The target is a DUF484 family protein from Craterilacuibacter.

Target sequence: MQSEEVLDFLLNNPEFIRQKTEEFGWLHPKDQVIIPFAEQRIRQLQSQNTEIKRQLAQLQQQAQENEVLLDRMHQLTLSLLPRHSTNACVQAALDCFEQQFGLNRVLIRLWGSSQLAPNLRASTVLQQQAHKLHAPSCGHYASEELVACFLPEPVLQSFAKLSLRSPDGEAFGLLVIASEDTDRFSPELDTHYLAQIGTILSHALWHSMSTCQ

Starting binder sequence: SMTPEQKKKYLERTDKQYTFEIEDLEEHIKELEESGKLTPELRENIERAIRLYKRARRKNRKKLQ

This is the structural model for those sequences.
Amino acid sequence: MQSEEVLDFLLNNPEFIRQKTEEFGWLHPKDQVIIPFAEQRIRQLQSQNTEIKRQLAQLQQQAQENEVLLDRMHQLTLSLLPRHSTNACVQAALDCFEQQFGLNRVLIRLWGSSQLAPNLRASTVLQQQAHKLHAPSCGHYASEELVACFLPEPVLQSFAKLSLRSPDGEAFGLLVIASEDTDRFSPELDTHYLAQIGTILSHALWHSMSTCQ
Amino acid sequence: SMTPEQKKKYLERTDKQYTFEIEDLEEHIKELEESGKLTPELRENIERAIRLYKRARRKNRKKLQ
């Protein structure tokens, strides 16, 4: 079909041009279809920008929260470094948990050294419980023996439990944090930072127990 | 900020711990029942803890995919 024949056809069939324009969306930039597409794209970009800004704000807040937790763990490490006895290390850790973490229901029990103060020694039952802990565990149930280690005045509702382990992976201690708040140590709590706290304590306490004079 | 490998190891350890907690509580119920110390209230408290651990383990396993 020659170009002149096509032009004659189009000039003599204006409804064909209108129909094909609507079918294919061949609208001039000033037409409604082109304008709605451009407006729709602008709305899509604005929505994406809003979502990106929301995600950025969320990431910024999470980074701030992580910085607070890292500072608290740094303070824990600093409080343990000058201590040379296991009893002093445990007391420094308990003080740091209260002062820096706001945790005043913390239990540390150890075994495998004859120099441990009696109040730091774990019963056989607690030692067995620690051996079963392969990762931090948060939950609402604690055994009668574990609850008895806390002062009985408050009704404790949730517990975080961690074993303290030697470099060989053998349990030598138990750390338990308790709360009156049911939601504080729920089973679904992310325990990544609790595991790091357990690692810090394990290294410091194992070192103190392993040092021979 | 965990690496992907560190996150996988954390999730695998956590799965094992949920499984051990569930099994330990199930054994504990049997021991209390055999000794006659299992009250209806205590049974419900332990069974609720088991249900919550099972729910948490299912959610944790979804993150491993």
């Amino acid at each position: 079909m020659q170009s002149e024949e096509v032009l004659d056809f189009l000039l003599n069939n204006p409804e064909f041009i209108r129909q094909k324009t609507e079918e294919f969306g061949w609208l001039h930039p000033k037409d409604q279809v082109i304008i709605p597409f451009a407006e729709q794209r602008i709305r899509q970009l604005q929505s994406q920008n809003t979502e990106i800004k929301r995600q950025l704000a969320q990431l910024q807040q999470q980074a701030q929260e992580n910085e607070v937790l890292l500072d608290r763990m740094h303070q824990l490490t600093l409080s343990l470094l000058p201590r040379h006895s296991t009893n002093a290390c445990v007391q420094a850790a308990l003080d740091c948990f209260e002062q820096q973490f706001g945790l005043n229901r913390v239990l540390i029990r150890l075994w495998g050294s004859s120099q441990l103060a009696p109040n730091l020694r774990a019963s056989t039952v607690l030692q067995q419980q620690a051996h079963k802990l392969h990762a931090p565990s948060c939950g609402h149930y604690a055994s009668e023996e574990l609850v008895a280690c806390f002062l009985p005045e408050p009704v404790l509702q949730s517990f975080a439990k961690l074993s303290l382990r030697s470099p060989d992976g053998e349990a030598f201690g138990l750390l338990v944090i308790a709360s009156e708040d049911t939601d504080r140590f729920s089973p679904e709590l992310d325990t990544h930072y609790l595991a790091q706290i357990g690692t810090i304590l394990s290294h410091a306490l194992w070192h103190s127990m392993s040092t021979c004079q | 900020s965990m690496t992907p490998e560190q996150k996988k190891k954390y999730l695998e350890r956590t799965d094992k711990q949920y499984t051990f907690e569930i099994e330990d509580l199930e054994e504990h119920i049997k021991e209390l029942e055999e000794s006659g110390k299992l009250t209806p209230e205590l049974r419900e408290n332990i069974e609720r803890a088991i249900r919550l651990y099972k729910r948490a383990r299912r959610k944790n396993r979804k993150k491993l995919q």

All structures and effects on binding described here are computed, and none has been tested by experiment.

## Candidate 1: Y53H

Problem: How does Y53H compare in affinity with the template, meaning the best design so far (here, the starting binder)?

Solution: It is predicted to fall short. On the binder's helix 2, Y53 hydrogen-bonds to target S137 and rests against target P187. Histidine keeps the proline contact but loses the bond, probably because it cannot reach as far as the tyrosine hydroxyl.

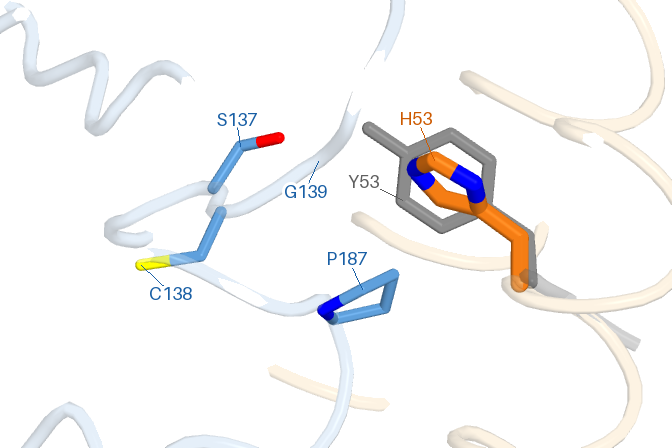
Y53H near target S137, C138, G139 and P187, with the old side chain gray, the new one orange and target residues blue. Each close-up shows one of several predicted models, with close polar atoms joined by dashes; the description keeps to bonds found in a majority of the models.

## Candidate 2: E21Q

Problem: Does E21Q undermine what the template already does well?

Solution: Yes, predicted binding weakens. E21, on binder helix 1, lies against target S137, hydrogen-bonds to it and forms a salt bridge with target K161. Glutamine keeps only the serine contacts. Farther off, binder M2 loses target H192, and binder Y10 loses its bonds to target T191. A negative charge may be useful here, though this does not show that the salt bridge itself is needed.

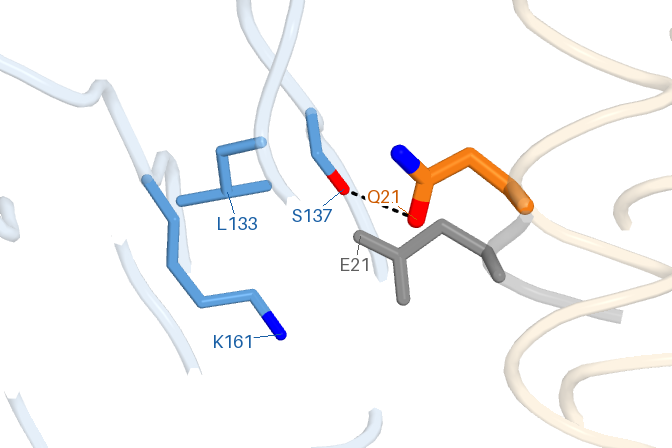
E21Q with target L133, S137 and K161.

## Candidate 3: L42M

Problem: Characterise the effect of L42M on binding.

Solution: Unfavourable: binding is expected to suffer. L42, on binder helix 2, only grazes target Y141. The more flexible methionine makes no lasting target contact, and binder Q17 no longer rests against target A135. These small changes do not clearly explain the decline.

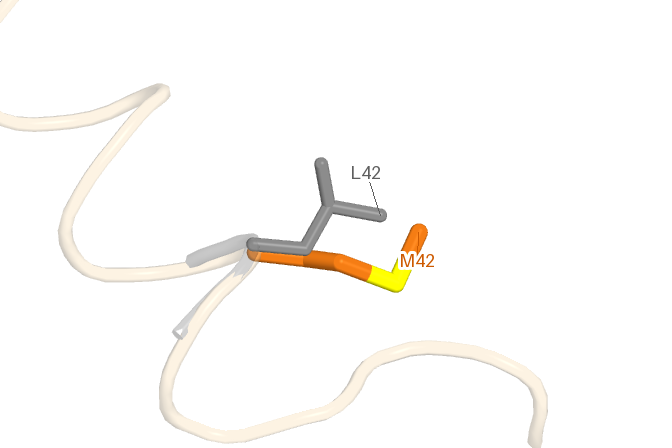
L42M, with the old binder superimposed on the new pose and no target residue near enough to draw.

## Candidate 4: A56K

Problem: How does the affinity of A56K compare with the template's?

Solution: It is predicted to fall far short. A56, on binder helix 2, nestles against target loop residues P187 and E188. With lysine, the binder cannot be placed reliably on the target. The likely reason is that a space suited to a methyl group cannot take a long side chain, even with an opposite charge nearby.

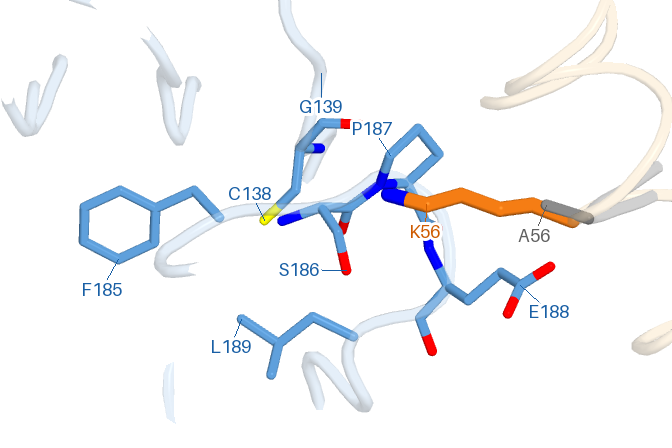
A56K overlaid on the template's pose, among target C138, G139 and F185 through L189.

## Candidate 5: Y18A

Problem: Does Y18A undermine the template's hold on the target?

Solution: No, it is predicted to keep pace. Y18, on binder helix 1, hydrogen-bonds to the backbone of target P187, whereas alanine has no stable contact. Binder Y10 gains contacts with target H192, and binder L52 with target P187. Meanwhile binder D24, Y53 and A56 lose interactions with target K132, S137 and P187, respectively. The gains may offset the losses, and the template keeps Y18.

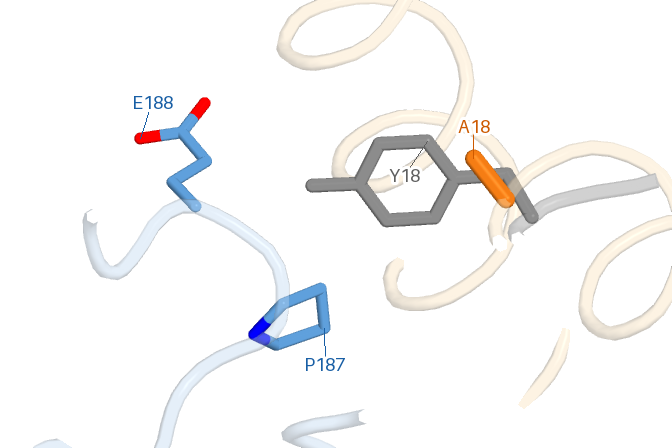
Y18A beside target P187 and E188.

## Candidate 6: E21D

Problem: Describe what E21D does to binding.

Solution: Strongly favourable: predicted binding improves greatly, and this candidate becomes the template. Aspartate keeps the hydrogen bond from binder helix 1 to target S137, but gives up glutamate's packing against that serine and its salt bridge with target K161. Binder Y10 also settles against target H192.

The salt bridge therefore looks dispensable. Read alongside E21Q, the result suggests that a short, negatively charged side chain fits best beside target S137, although the contacts do not account for so large a gain.

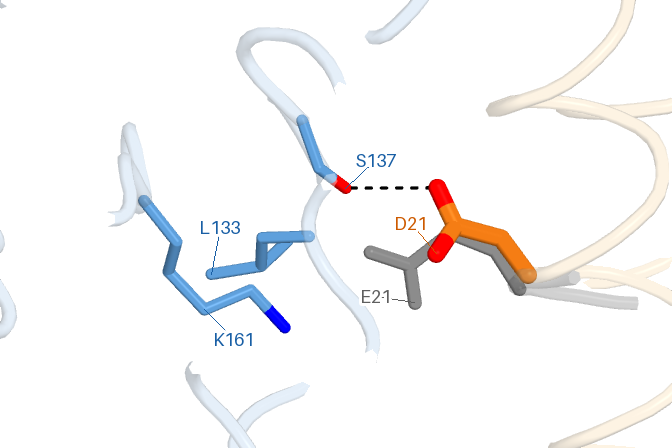
E21D with target L133, S137 and K161.

## Candidate 7: A56K with D21

Problem: Now that the template carries D21, how does A56K compare with it in affinity?

Solution: Again it falls far short in the prediction. Binder A56 still sits against target P187 and E188 in the template, and lysine leaves no dependable bound arrangement. The change on helix 1 apparently does nothing to make room on helix 2.

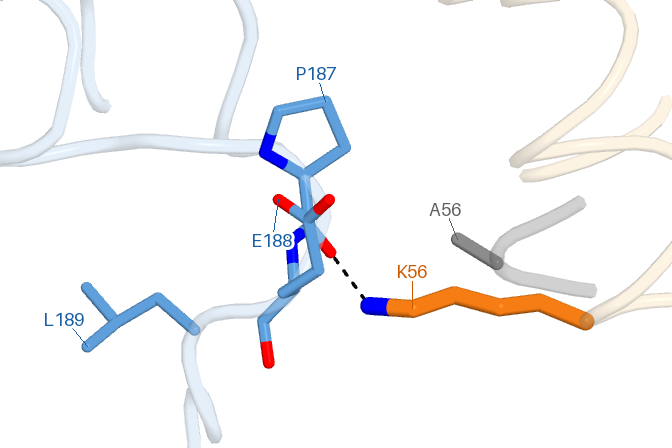
A56K near target P187, E188 and L189.

## Candidate 8: Q17S

Problem: Does Q17S undercut the template's strengths?

Solution: Yes, modelled binding is far worse. Q17, on binder helix 1, hydrogen-bonds to the backbone of target K132, H134 and A135 and lies against target L133 and A135. Serine yields no trustworthy complex. It can form hydrogen bonds, but is probably too short to span this stretch of backbone.

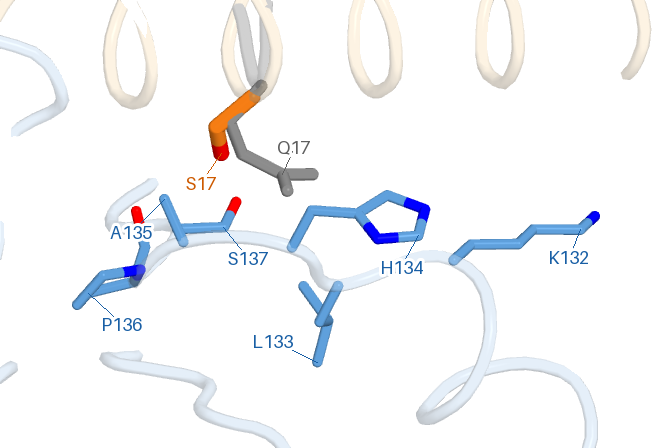
Q17S overlaid on the template's pose, beside target K132 through S137.

## Candidate 9: Q17E

Problem: Characterise the effect of Q17E on binding.

Solution: Very unfavourable: binding is predicted to suffer badly. Binder Q17's bonds to the target backbone give way to an uncertain placement of the whole binder. Glutamate has nearly glutamine's shape, but it is charged and lacks the amide NH2 that can donate hydrogen bonds to backbone carbonyls. Length alone appears insufficient.

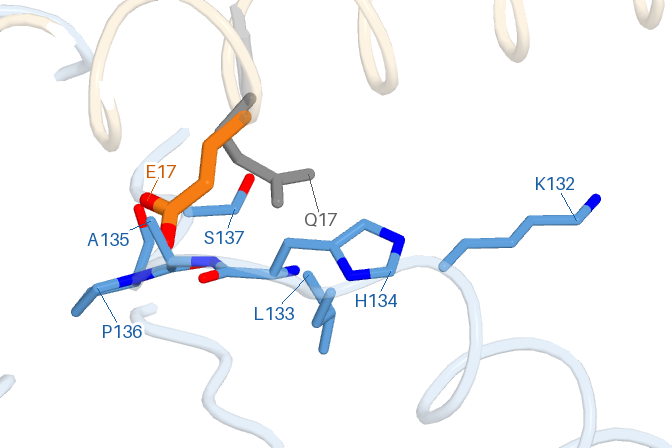
Q17E superimposed on the template's pose, with target K132 through S137.

## Candidate 10: Q17F

Problem: Where does Q17F stand against the template in affinity?

Solution: It is expected to lag far behind, and no convincing bound structure emerges. Phenylalanine could in principle replace binder Q17's packing against target L133 and A135, but its bulky ring cannot supply the backbone hydrogen bonds. Extra hydrophobic surface seems to be no substitute for them.

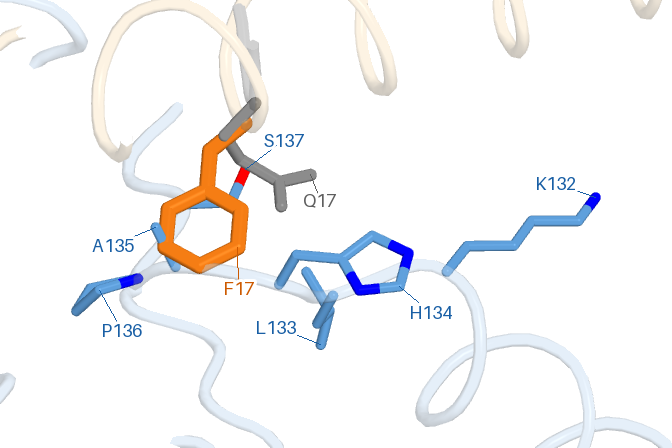
Q17F placed on the template's pose, next to target K132 through S137.

## Candidate 11: F20Y

Problem: Does F20Y undermine what the template achieves?

Solution: No, it builds on it: predicted binding improves, and Y20 joins D21 in the template. F20, on binder helix 1, merely brushes target K132 and H134, whereas tyrosine sits squarely against H134. The added hydroxyl shows no hydrogen bond to the target, so the benefit plausibly comes from a better-seated ring beside the polar histidine.

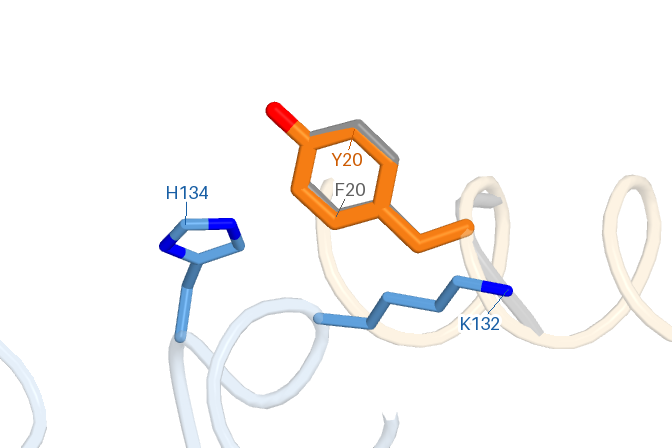
F20Y with target K132 and H134.

## Candidate 12: R13L

Problem: Describe the effect of R13L on binding.

Solution: Unfavourable: computed binding declines. R13, on binder helix 1, only skims target A135, and leucine is similarly marginal against target H134 and A135. The larger changes are in its neighbours. Binder Y10 trades hydrogen bonds to target D190 and the T191 backbone for one to the H192 backbone and contact with target A195. Binder K16 meets target H134, while binder Q17 loses its bond to the target K132 backbone. The cost may thus be indirect.

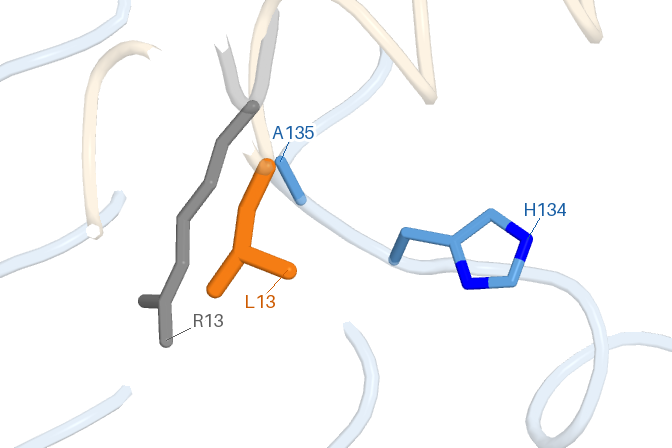
R13L beside target H134 and A135.

## Candidate 13: Y10L

Problem: How does Y10L compare with the template in affinity?

Solution: It is predicted to fall short. Y10, on binder helix 1, hydrogen-bonds to target D190 and to both the side chain and backbone of target T191, while leaning on target H192. Leucine keeps the histidine contact and adds target A195, but has no hydroxyl. The new packing apparently fails to repay the lost bonds.

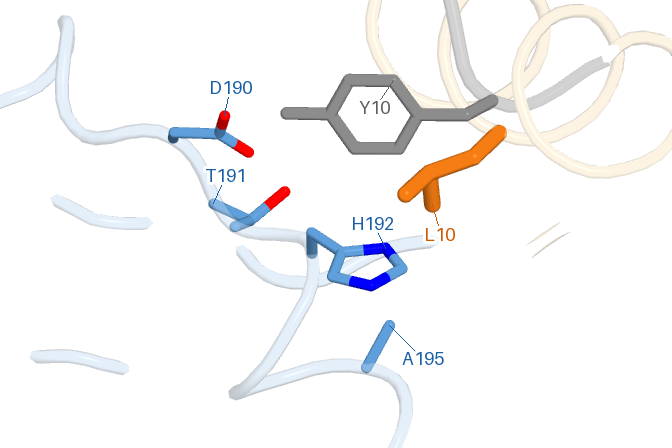
Y10L among target D190, T191, H192 and A195.

## Candidate 14: L42Y

Problem: Does L42Y erode the template's binding?

Solution: Yes, according to the prediction. Despite its size, tyrosine at binder position 42 grazes target Y141 just as leucine does, and binder K59 loses its packing against target E188. The contacts explain little. Since methionine also fares worse, leucine may help support the binder's own fold.

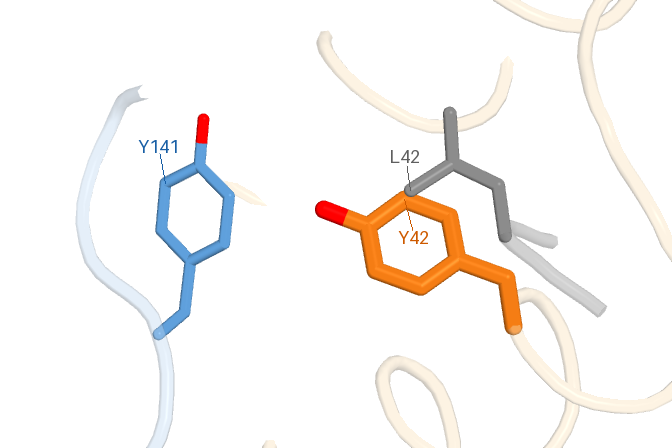
L42Y near target Y141.

## Candidate 15: R55K

Problem: Characterise the effect of R55K on binding.

Solution: Neutral: predicted binding is essentially unaltered, and the template keeps R55. This arginine, on binder helix 2, forms a salt bridge with target E188, which lysine scarcely reaches. The bridge may matter little because binder K59 also pairs with that glutamate.

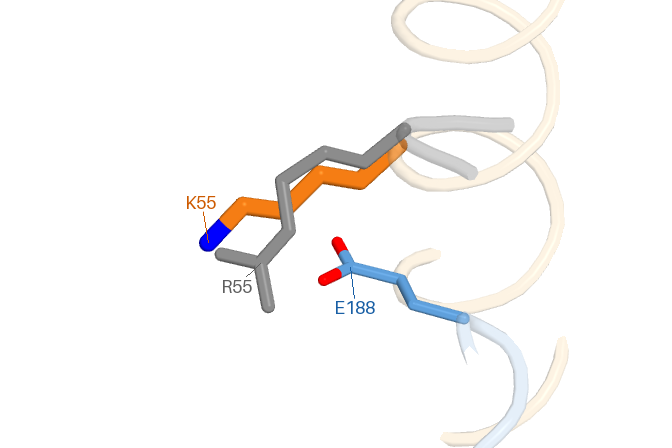
R55K beside target E188.

## Candidate 16: Q17I

Problem: How does the affinity of Q17I measure up to the template's?

Solution: It is predicted to be far lower, and the binder's position becomes uncertain. Isoleucine is branched and nonpolar, so its side chain cannot reproduce binder Q17's bonds to the backbone of target K132, H134 and A135. Together with serine, glutamate and phenylalanine, it suggests that this site needs both glutamine's reach and its amide.

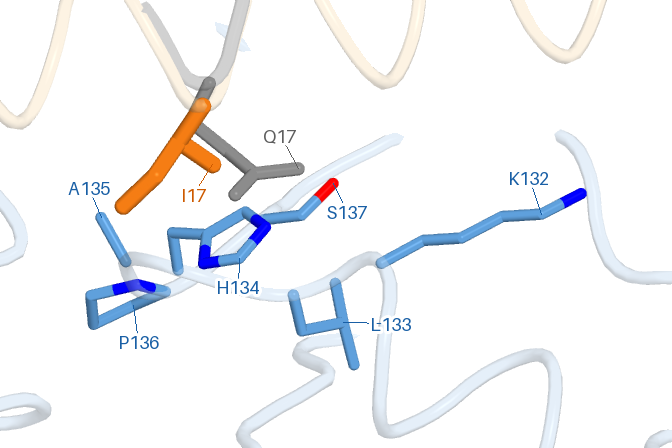
Q17I overlaid on the template's pose, alongside target K132 through S137.

## The resulting design

The best design carries F20Y/E21D and is predicted to bind far better than the starting binder, with a confidently modelled interface.

Final sequence: SMTPEQKKKYLERTDKQYTYDIEDLEEHIKELEESGKLTPELRENIERAIRLYKRARRKNRKKLQ

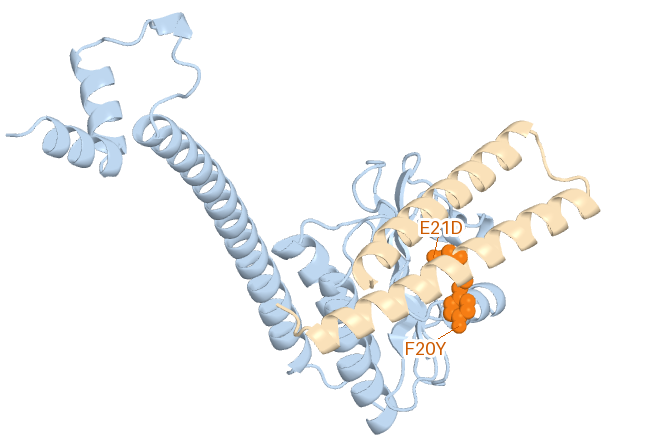
The whole final complex, with the target pale blue, the binder pale orange and the F20Y/E21D side chains as orange spheres.

## What this target wants

On binder helix 1, the predictions favour glutamine at 17 to engage the target backbone around K132 to A135, and tyrosine at 10 to bond with target D190 and T191. They prefer a short acidic aspartate at 21 beside target S137, and tyrosine at 20 against target H134.

On helix 2, they favour tyrosine at 53 to reach target S137, a small alanine at 56 against target P187 and E188, and leucine at 42 despite its slight contact. Binder L25, H28 and I46 gather around target Y141, and binder D24 and K59 pair with target K132 and E188, respectively, though no candidate tests these positions.

The predictions argue most strongly against replacing binder Q17 or putting lysine at 56. They also discourage glutamine at 21, leucine at 13 and giving up the tyrosines at 10 and 53. Binder positions 18 and 55 look more forgiving, and the salt bridge to target K161 need not be preserved.